Researcher: The target is an OmpA family protein from Sphingomonas, possibly a single domain of it: MAADLATAQPPIDMLFFDWGRTELRPETLPLLDAVAARWTSEGGRLAIDGYSDRSGSAATNRRITVRRLSGITAALVARGVPRTSIIPRPHGEQDAPVPTEDGVREVQNRRVELRLTP

The starting design is an 83-residue minibinder: MSKAEELIRKYNRYFELIFRYLPGISGSRPTNGPPLSEEEKEEVKKFLKDKRERKLMVENYRKQSEELAEHLEEIFKKYEEAQ

Structure prediction before any mutation:
Amino acid sequence: MAADLATAQPPIDMLFFDWGRTELRPETLPLLDAVAARWTSEGGRLAIDGYSDRSGSAATNRRITVRRLSGITAALVARGVPRTSIIPRPHGEQDAPVPTEDGVREVQNRRVELRLTP
Amino acid sequence: MSKAEELIRKYNRYFELIFRYLPGISGSRPTNGPPLSEEEKEEVKKFLKDKRERKLMVENYRKQSEELAEHLEEIFKKYEEAQ
């Protein structure tokens, strides 16, 4: 049974990245403040699903995705979310929101989706 | 909660609805998303007619990614040309 209620729900926030970048921009840190505050209020688990486009190899795209999730996890931990409440899911180029051909840059796919589940 | 959080959630919602509504323009649509309800279609149409709101949405995403902001600007330009 492959249906995951966390991925069927709208994300509470989405973060996007420019091509090849894994660092969080300082301007995006208030988004993580808001996500952490919501976790503090509601509890539960924070699923963070990372995607890339298909412009690199599958191995490289997965590695980039892991690095992006690592940065977001660290930022949420710094804001008081326990590491054990954060569930990183590095999809790489798999299951991307926008289907593309191999090799295609697609900024909409360079994202991390954050979901809070009970 | 805060006004900033409310705006982020608003634009994230419209981001999802717009790309489900305008699949031919962006070449993108979530493969697993259901069709928009009639209420959702009307909501998106109202948003797309509001040039001020589109501009604010673009600037919201520019904080994260210049490339995404430029992508949205191009999508809205193509939408205007198709009207």

How does it sit?

Modeller: The structures are computed, and so is every effect described here; none is measured. The binder's first helix lies across target Asp13, Met14, Leu31 and Ala34. Binder Phe15, Tyr61 and Leu68 gather around target Phe16, and the fourth helix meets target Val107 and Gln108. Each trial is compared with the parent, the best design so far.

Researcher: Does K63M reduce the binder's affinity for the target?

Modeller: No, it is predicted to raise it, and the replacement is kept. Methionine in the third helix rests against target Glu27, as lysine did, while binder His71 loses its hydrogen bond to target Gln108. These contacts don't explain the gain.

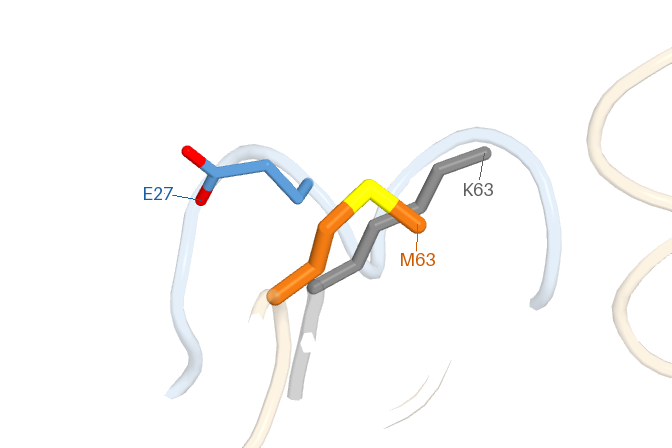
K63M beside target Glu27, with the old side chain gray, the new one orange and target residues blue. Only one of the repeated predictions is pictured each time, with dashes for its possible hydrogen bonds; the text counts only contacts that most of the models share.

Researcher: Which way does R29M move binding?

Modeller: Downward, in the prediction. This loop arginine only grazes target Gln108, and methionine instead brushes target Pro97 and Pro99. Binder His71 regains its hydrogen bond, so the cause is unclear.

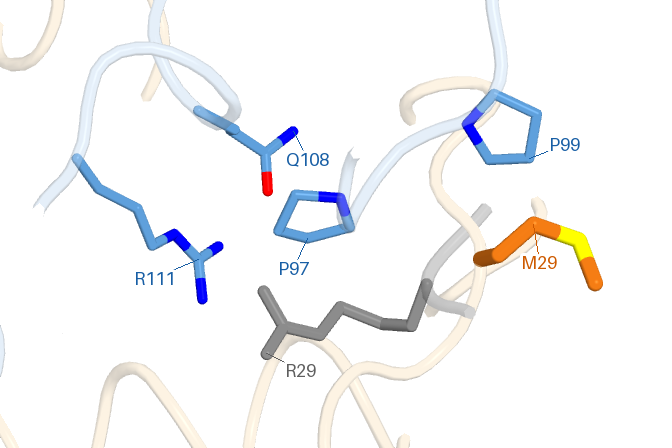
R29M with target Pro97, Pro99, Gln108 and Arg111.

Researcher: Assume S26L is introduced. Is binding predicted to drop?

Modeller: Yes, it is. Neither residue makes lasting contact with the target, so any cost may lie in the binder's own loop.

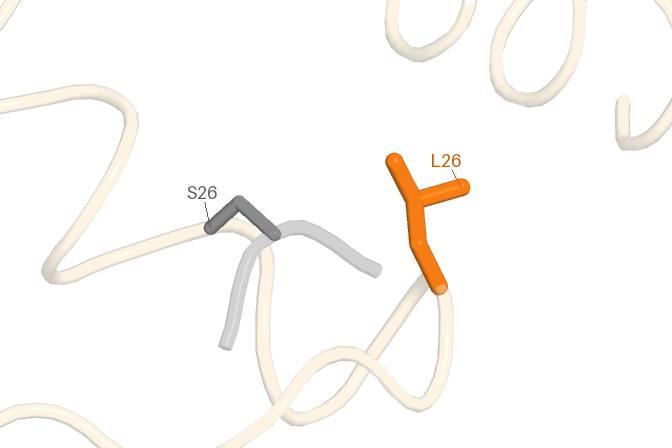
S26L, with the old binder overlaid on the new pose and no target residue near enough to draw.

Researcher: What does I8L do to binding?

Modeller: It leaves predicted binding about unchanged. Both isomers reach target Leu31 from the first helix, and their different branching seems not to matter. The parent stays.

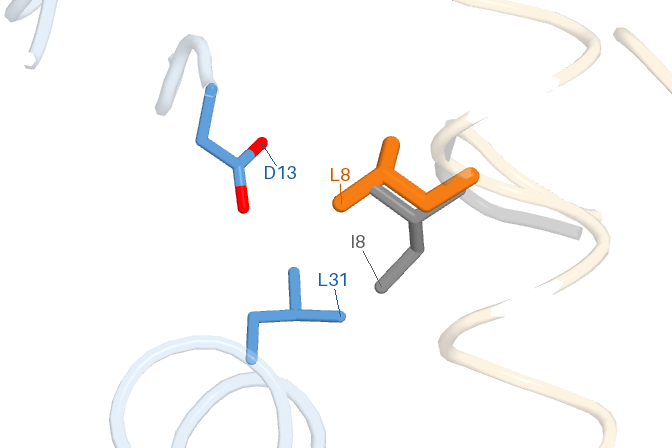
I8L with target Asp13 and Leu31.

Researcher: Does N12Q reduce affinity?

Modeller: No, predicted affinity stays much as it is. The longer amide, in the first helix, keeps contact with target Met14, adds Asp13 and hydrogen-bonds to the Pro11 backbone. Binder Glu16 loses its salt bridge to target Arg111, perhaps offsetting that. The replacement isn't adopted.

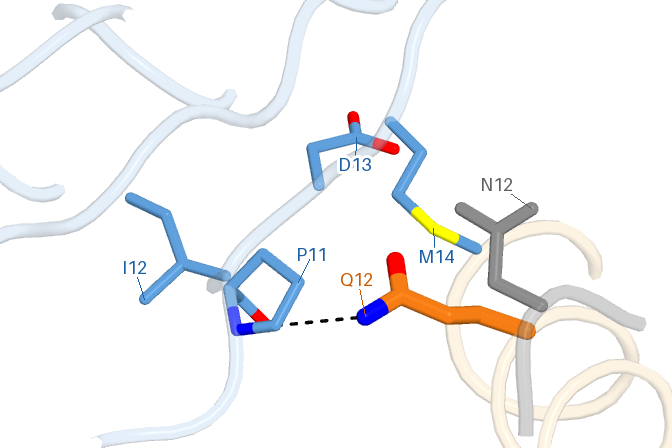
N12Q with target Pro11, Ile12, Asp13 and Met14.

Researcher: In which direction does P30K+Q64N take binding?

Modeller: Predicted binding deteriorates. In the binder's loop, Pro30 skims target Pro97, whereas lysine finds no stable partner. In the third helix, Asn64 keeps glutamine's contact with target Thr28 and its bond to the Phe16 backbone. It adds a bond to the Arg25 backbone but loses Leu15. Shorter reach may cost useful packing, though either replacement could be responsible.

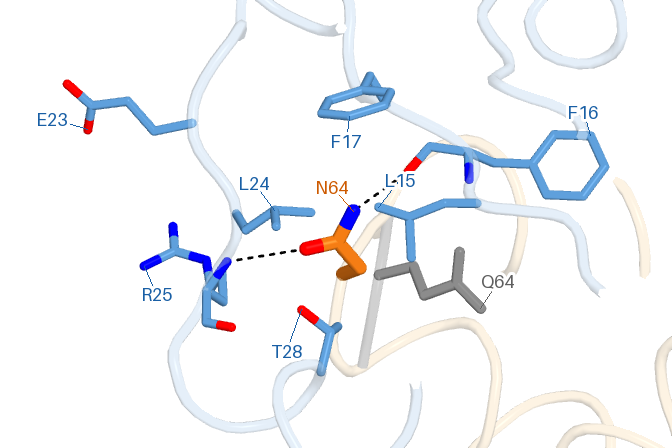
Q64N with target residues including Leu15, Phe16, Arg25 and Thr28.

Researcher: Suppose E16L+H71Y goes in. Is binding expected to drop?

Modeller: No, it is predicted to rise, and this becomes the parent. Binder Leu16 gives up glutamate's salt bridge to target Arg111 but covers Pro11 as well as Met14, a nonpolar patch that plausibly suits it. In the fourth helix, Tyr71 keeps histidine's contact with target Val107 and adds packing and a hydrogen bond with Gln108. Binder Thr31 also meets target Pro97. Neither replacement can be credited alone.

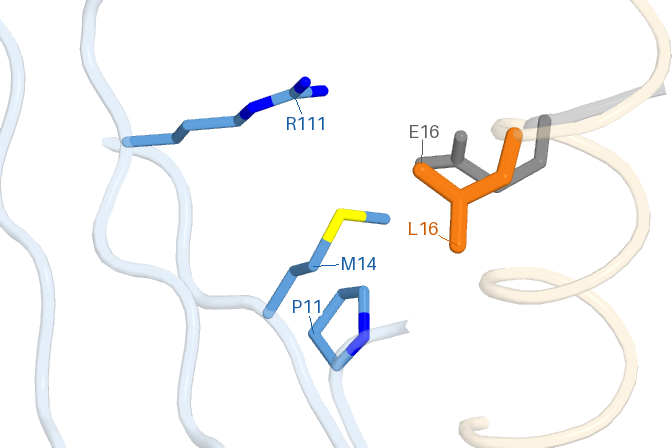
E16L with target Pro11, Met14 and Arg111.

Researcher: Explain what L68K does to binding.

Modeller: It severely impairs predicted binding. Leucine in the fourth helix sits against target Phe16 and Val107; with lysine, the binder cannot be placed reliably at all. A charge is probably too costly in that hydrophobic spot.

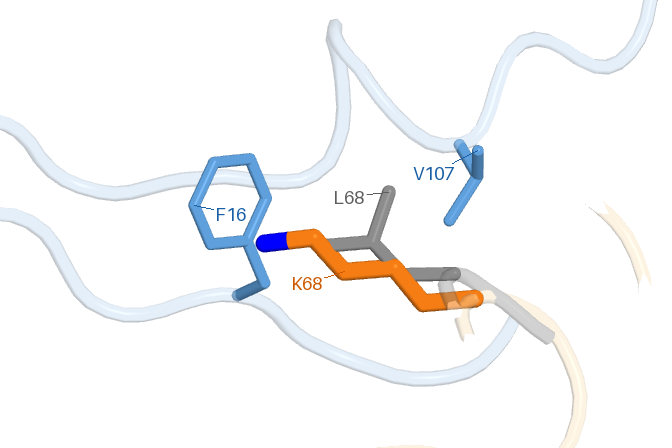
L68K with target Phe16 and Val107.

Researcher: Does E5K+L16V lower affinity?

Modeller: Yes, it is predicted to. Binder Lys5 touches target Ala34 just as glutamate does, but the shorter Val16 holds only Met14 and loses Pro11. The binder's loop also loses Arg29's backbone hydrogen bond to target Gln108 and Thr31's contact with Pro97. Reduced coverage may contribute, but the two replacements aren't separated.

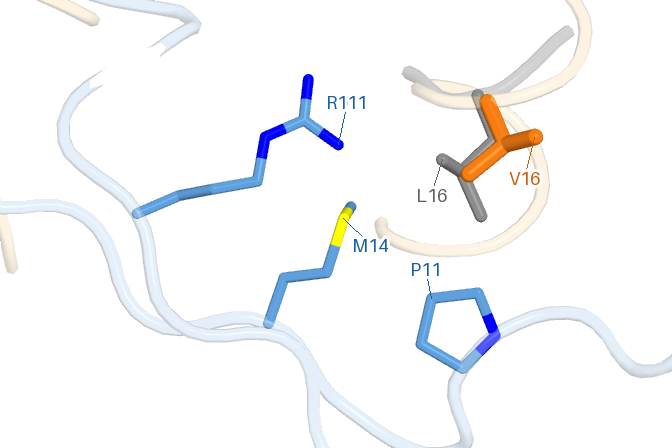
L16V with target Pro11, Met14 and Arg111.

Researcher: For R29P, what is the direction of any change?

Modeller: No real change is predicted, so the parent stays. Here binder Arg29 lies against target Val98, forms a salt bridge with Glu106 and has that backbone bond to Gln108. Proline keeps only the Val98 contact, and binder Thr31 leaves target Pro97. Those polar links appear dispensable.

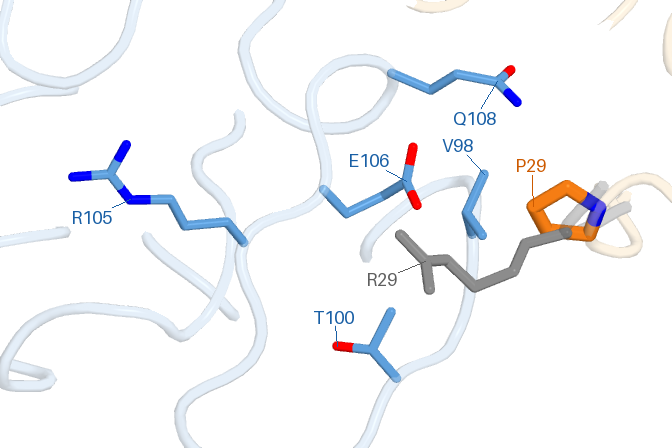
R29P with target Val98, Thr100, Arg105, Glu106 and Gln108.

Researcher: With I8S, is binding predicted to fall?

Modeller: No, it is predicted to rise, and serine is carried forward. It gives up isoleucine's packing on target Leu31, only brushing that residue and Asp13, and binder Thr31 loses target Pro97. A small polar group may be more comfortable near the aspartate, but the contacts show no clear gain.

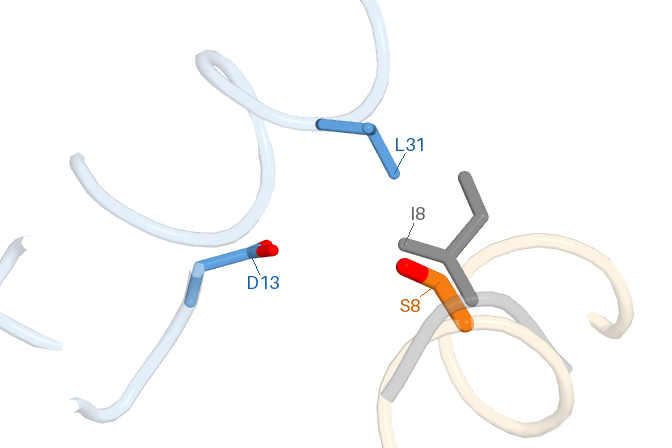
I8S with target Asp13 and Leu31.

Researcher: How does N60F affect binding?

Modeller: It enhances predicted binding and joins the parent. Asparagine in the third helix has no consistent partner, whereas phenylalanine reaches target Leu31, probably shielding that nonpolar surface from water. Binder Ala4 and Met63 also pick up contacts with target Pro30 and Glu27, respectively.

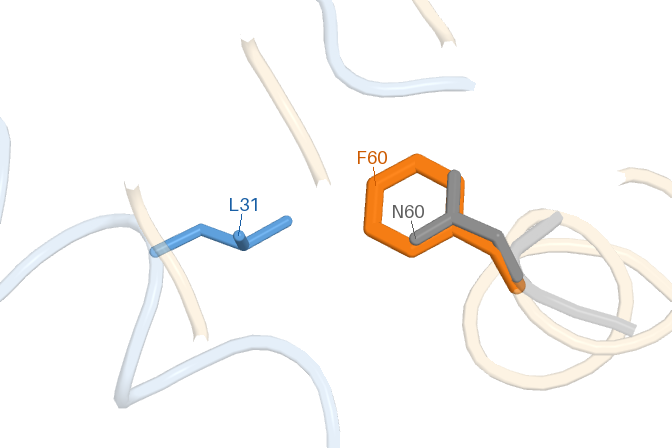
N60F with target Leu31.

Researcher: Does S2R+E5M+R62Y reduce affinity?

Modeller: Yes, the prediction is lower. Near the binder's N-terminus, Arg2 loses serine's faint touch on target Ala34, while Met5 keeps glutamate's contact there. In the third helix, Tyr62 makes a backbone hydrogen bond to target Arg25, which arginine only grazes. Binder Arg29 gains contacts, but binder Glu66 comes close to the like-charged target Asp18. Repulsion may contribute; no single replacement can be blamed.

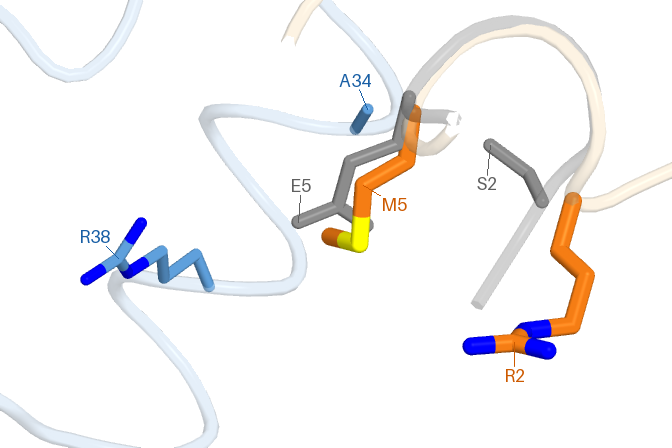
E5M and S2R with target Ala34 and Arg38.

Researcher: Which way does binding go with E66P?

Modeller: Neither way, as modelled, so the parent is retained. At the start of the fourth helix, where proline is usually tolerated, it trades a backbone hydrogen bond to target Asp18 for packing against Arg25.

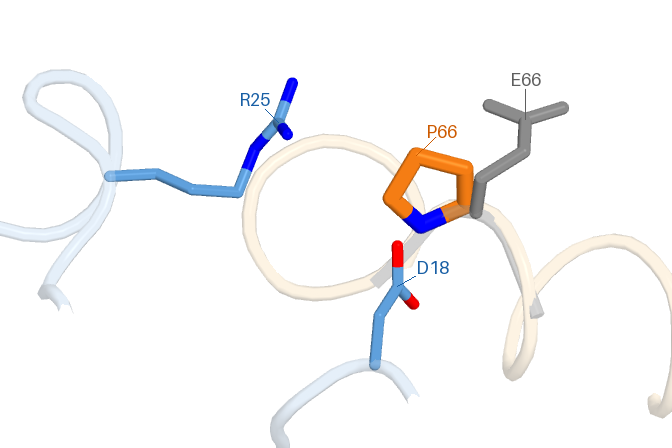
E66P with target Asp18 and Arg25.

Researcher: Assume P23A+N32R+E66P is introduced. Is binding predicted to drop?

Modeller: No, it is predicted to rise, and all three are kept. Loop position 23 stays clear of the target with either residue. Binder Arg32 keeps asparagine's backbone pairing with target Pro97 and its packing on Pro99, and adds a hydrogen bond to the Ala96 backbone. Binder Thr31 gains one to the Pro97 backbone. Pro66 makes the same trade that was neutral alone, so a better anchored loop is a plausible, unproven explanation.

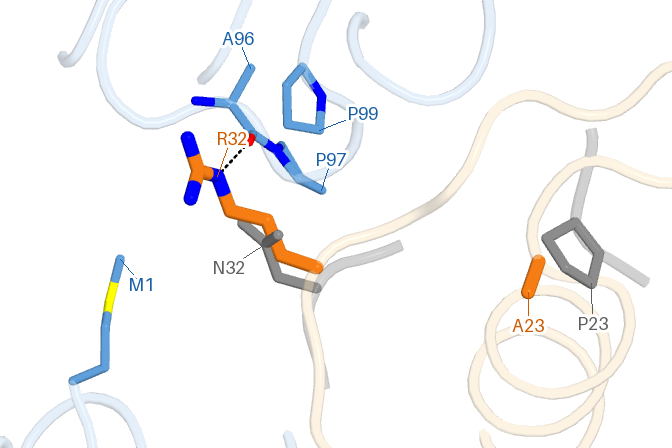
N32R and P23A with target Met1, Ala96, Pro97 and Pro99.

Researcher: Explain what Y71F does to binding.

Modeller: It leaves predicted binding essentially unchanged, and tyrosine stays. Phenylalanine loses the hydrogen bond to target Gln108 but still lies against it and Val107, suggesting the hydroxyl adds little.

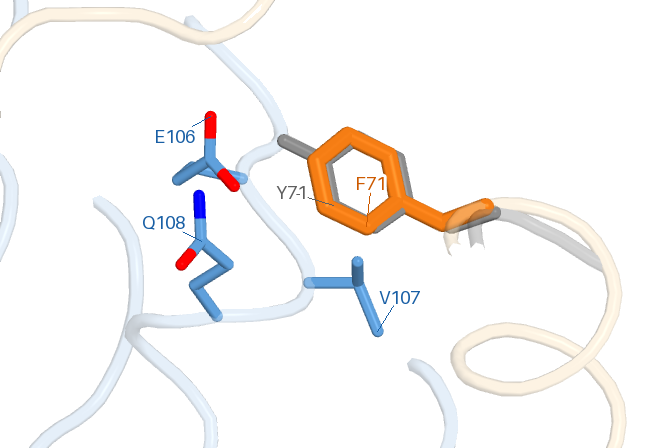
Y71F with target Glu106, Val107 and Gln108.

Researcher: Which design comes out best overall?

Modeller: The one carrying I8S+E16L+P23A+N32R+N60F+K63M+E66P+Y71 is best identified by its changes from the start, with that tyrosine arising from H71Y: MSKAEELSRKYNRYFLLIFRYLAGISGSRPTRGPPLSEEEKEEVKKFLKDKRERKLMVEFYRMQSPELAEYLEEIFKKYEEAQ

Its predicted binding is far better than the starting design's, and its interface is modelled with confidence. In it, binder Ser8 hydrogen-bonds to target Asp13.

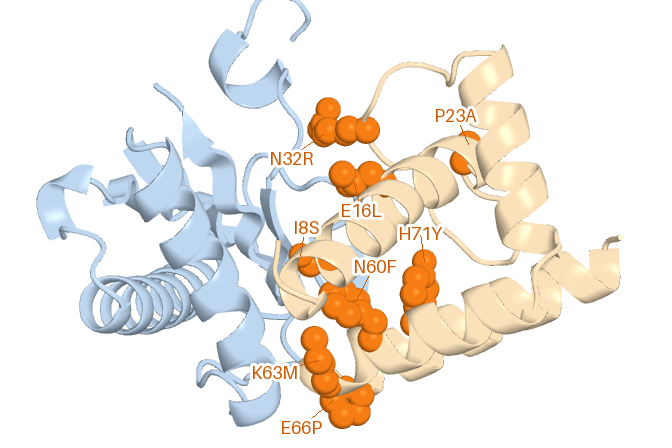
The final complex, with the target pale blue, the binder pale orange and side chains that differ from the start as orange spheres.

Researcher: So what does this target want from a binder?

Modeller: The predictions favor nonpolar cover for target Phe16 and Val107, above all from binder Leu68, with Phe15 and Tyr61 alongside, though those two are untested. They favor phenylalanine at binder position 60 against target Leu31, methionine at 63 and a small serine at 8. With less certainty, since these were changed in combination, they favor leucine at 16 over target Pro11 and Met14, an aromatic ring at 71, glutamine at 64, and arginine at 32 bonding to the target's backbone.

They argue most strongly against a charge such as lysine at binder position 68, and also against leucine at 26 and methionine at 29. Shortening the side chains at 16 or 64 is suspect. Extra hydrogen bonds and salt bridges do not reliably improve predicted binding here.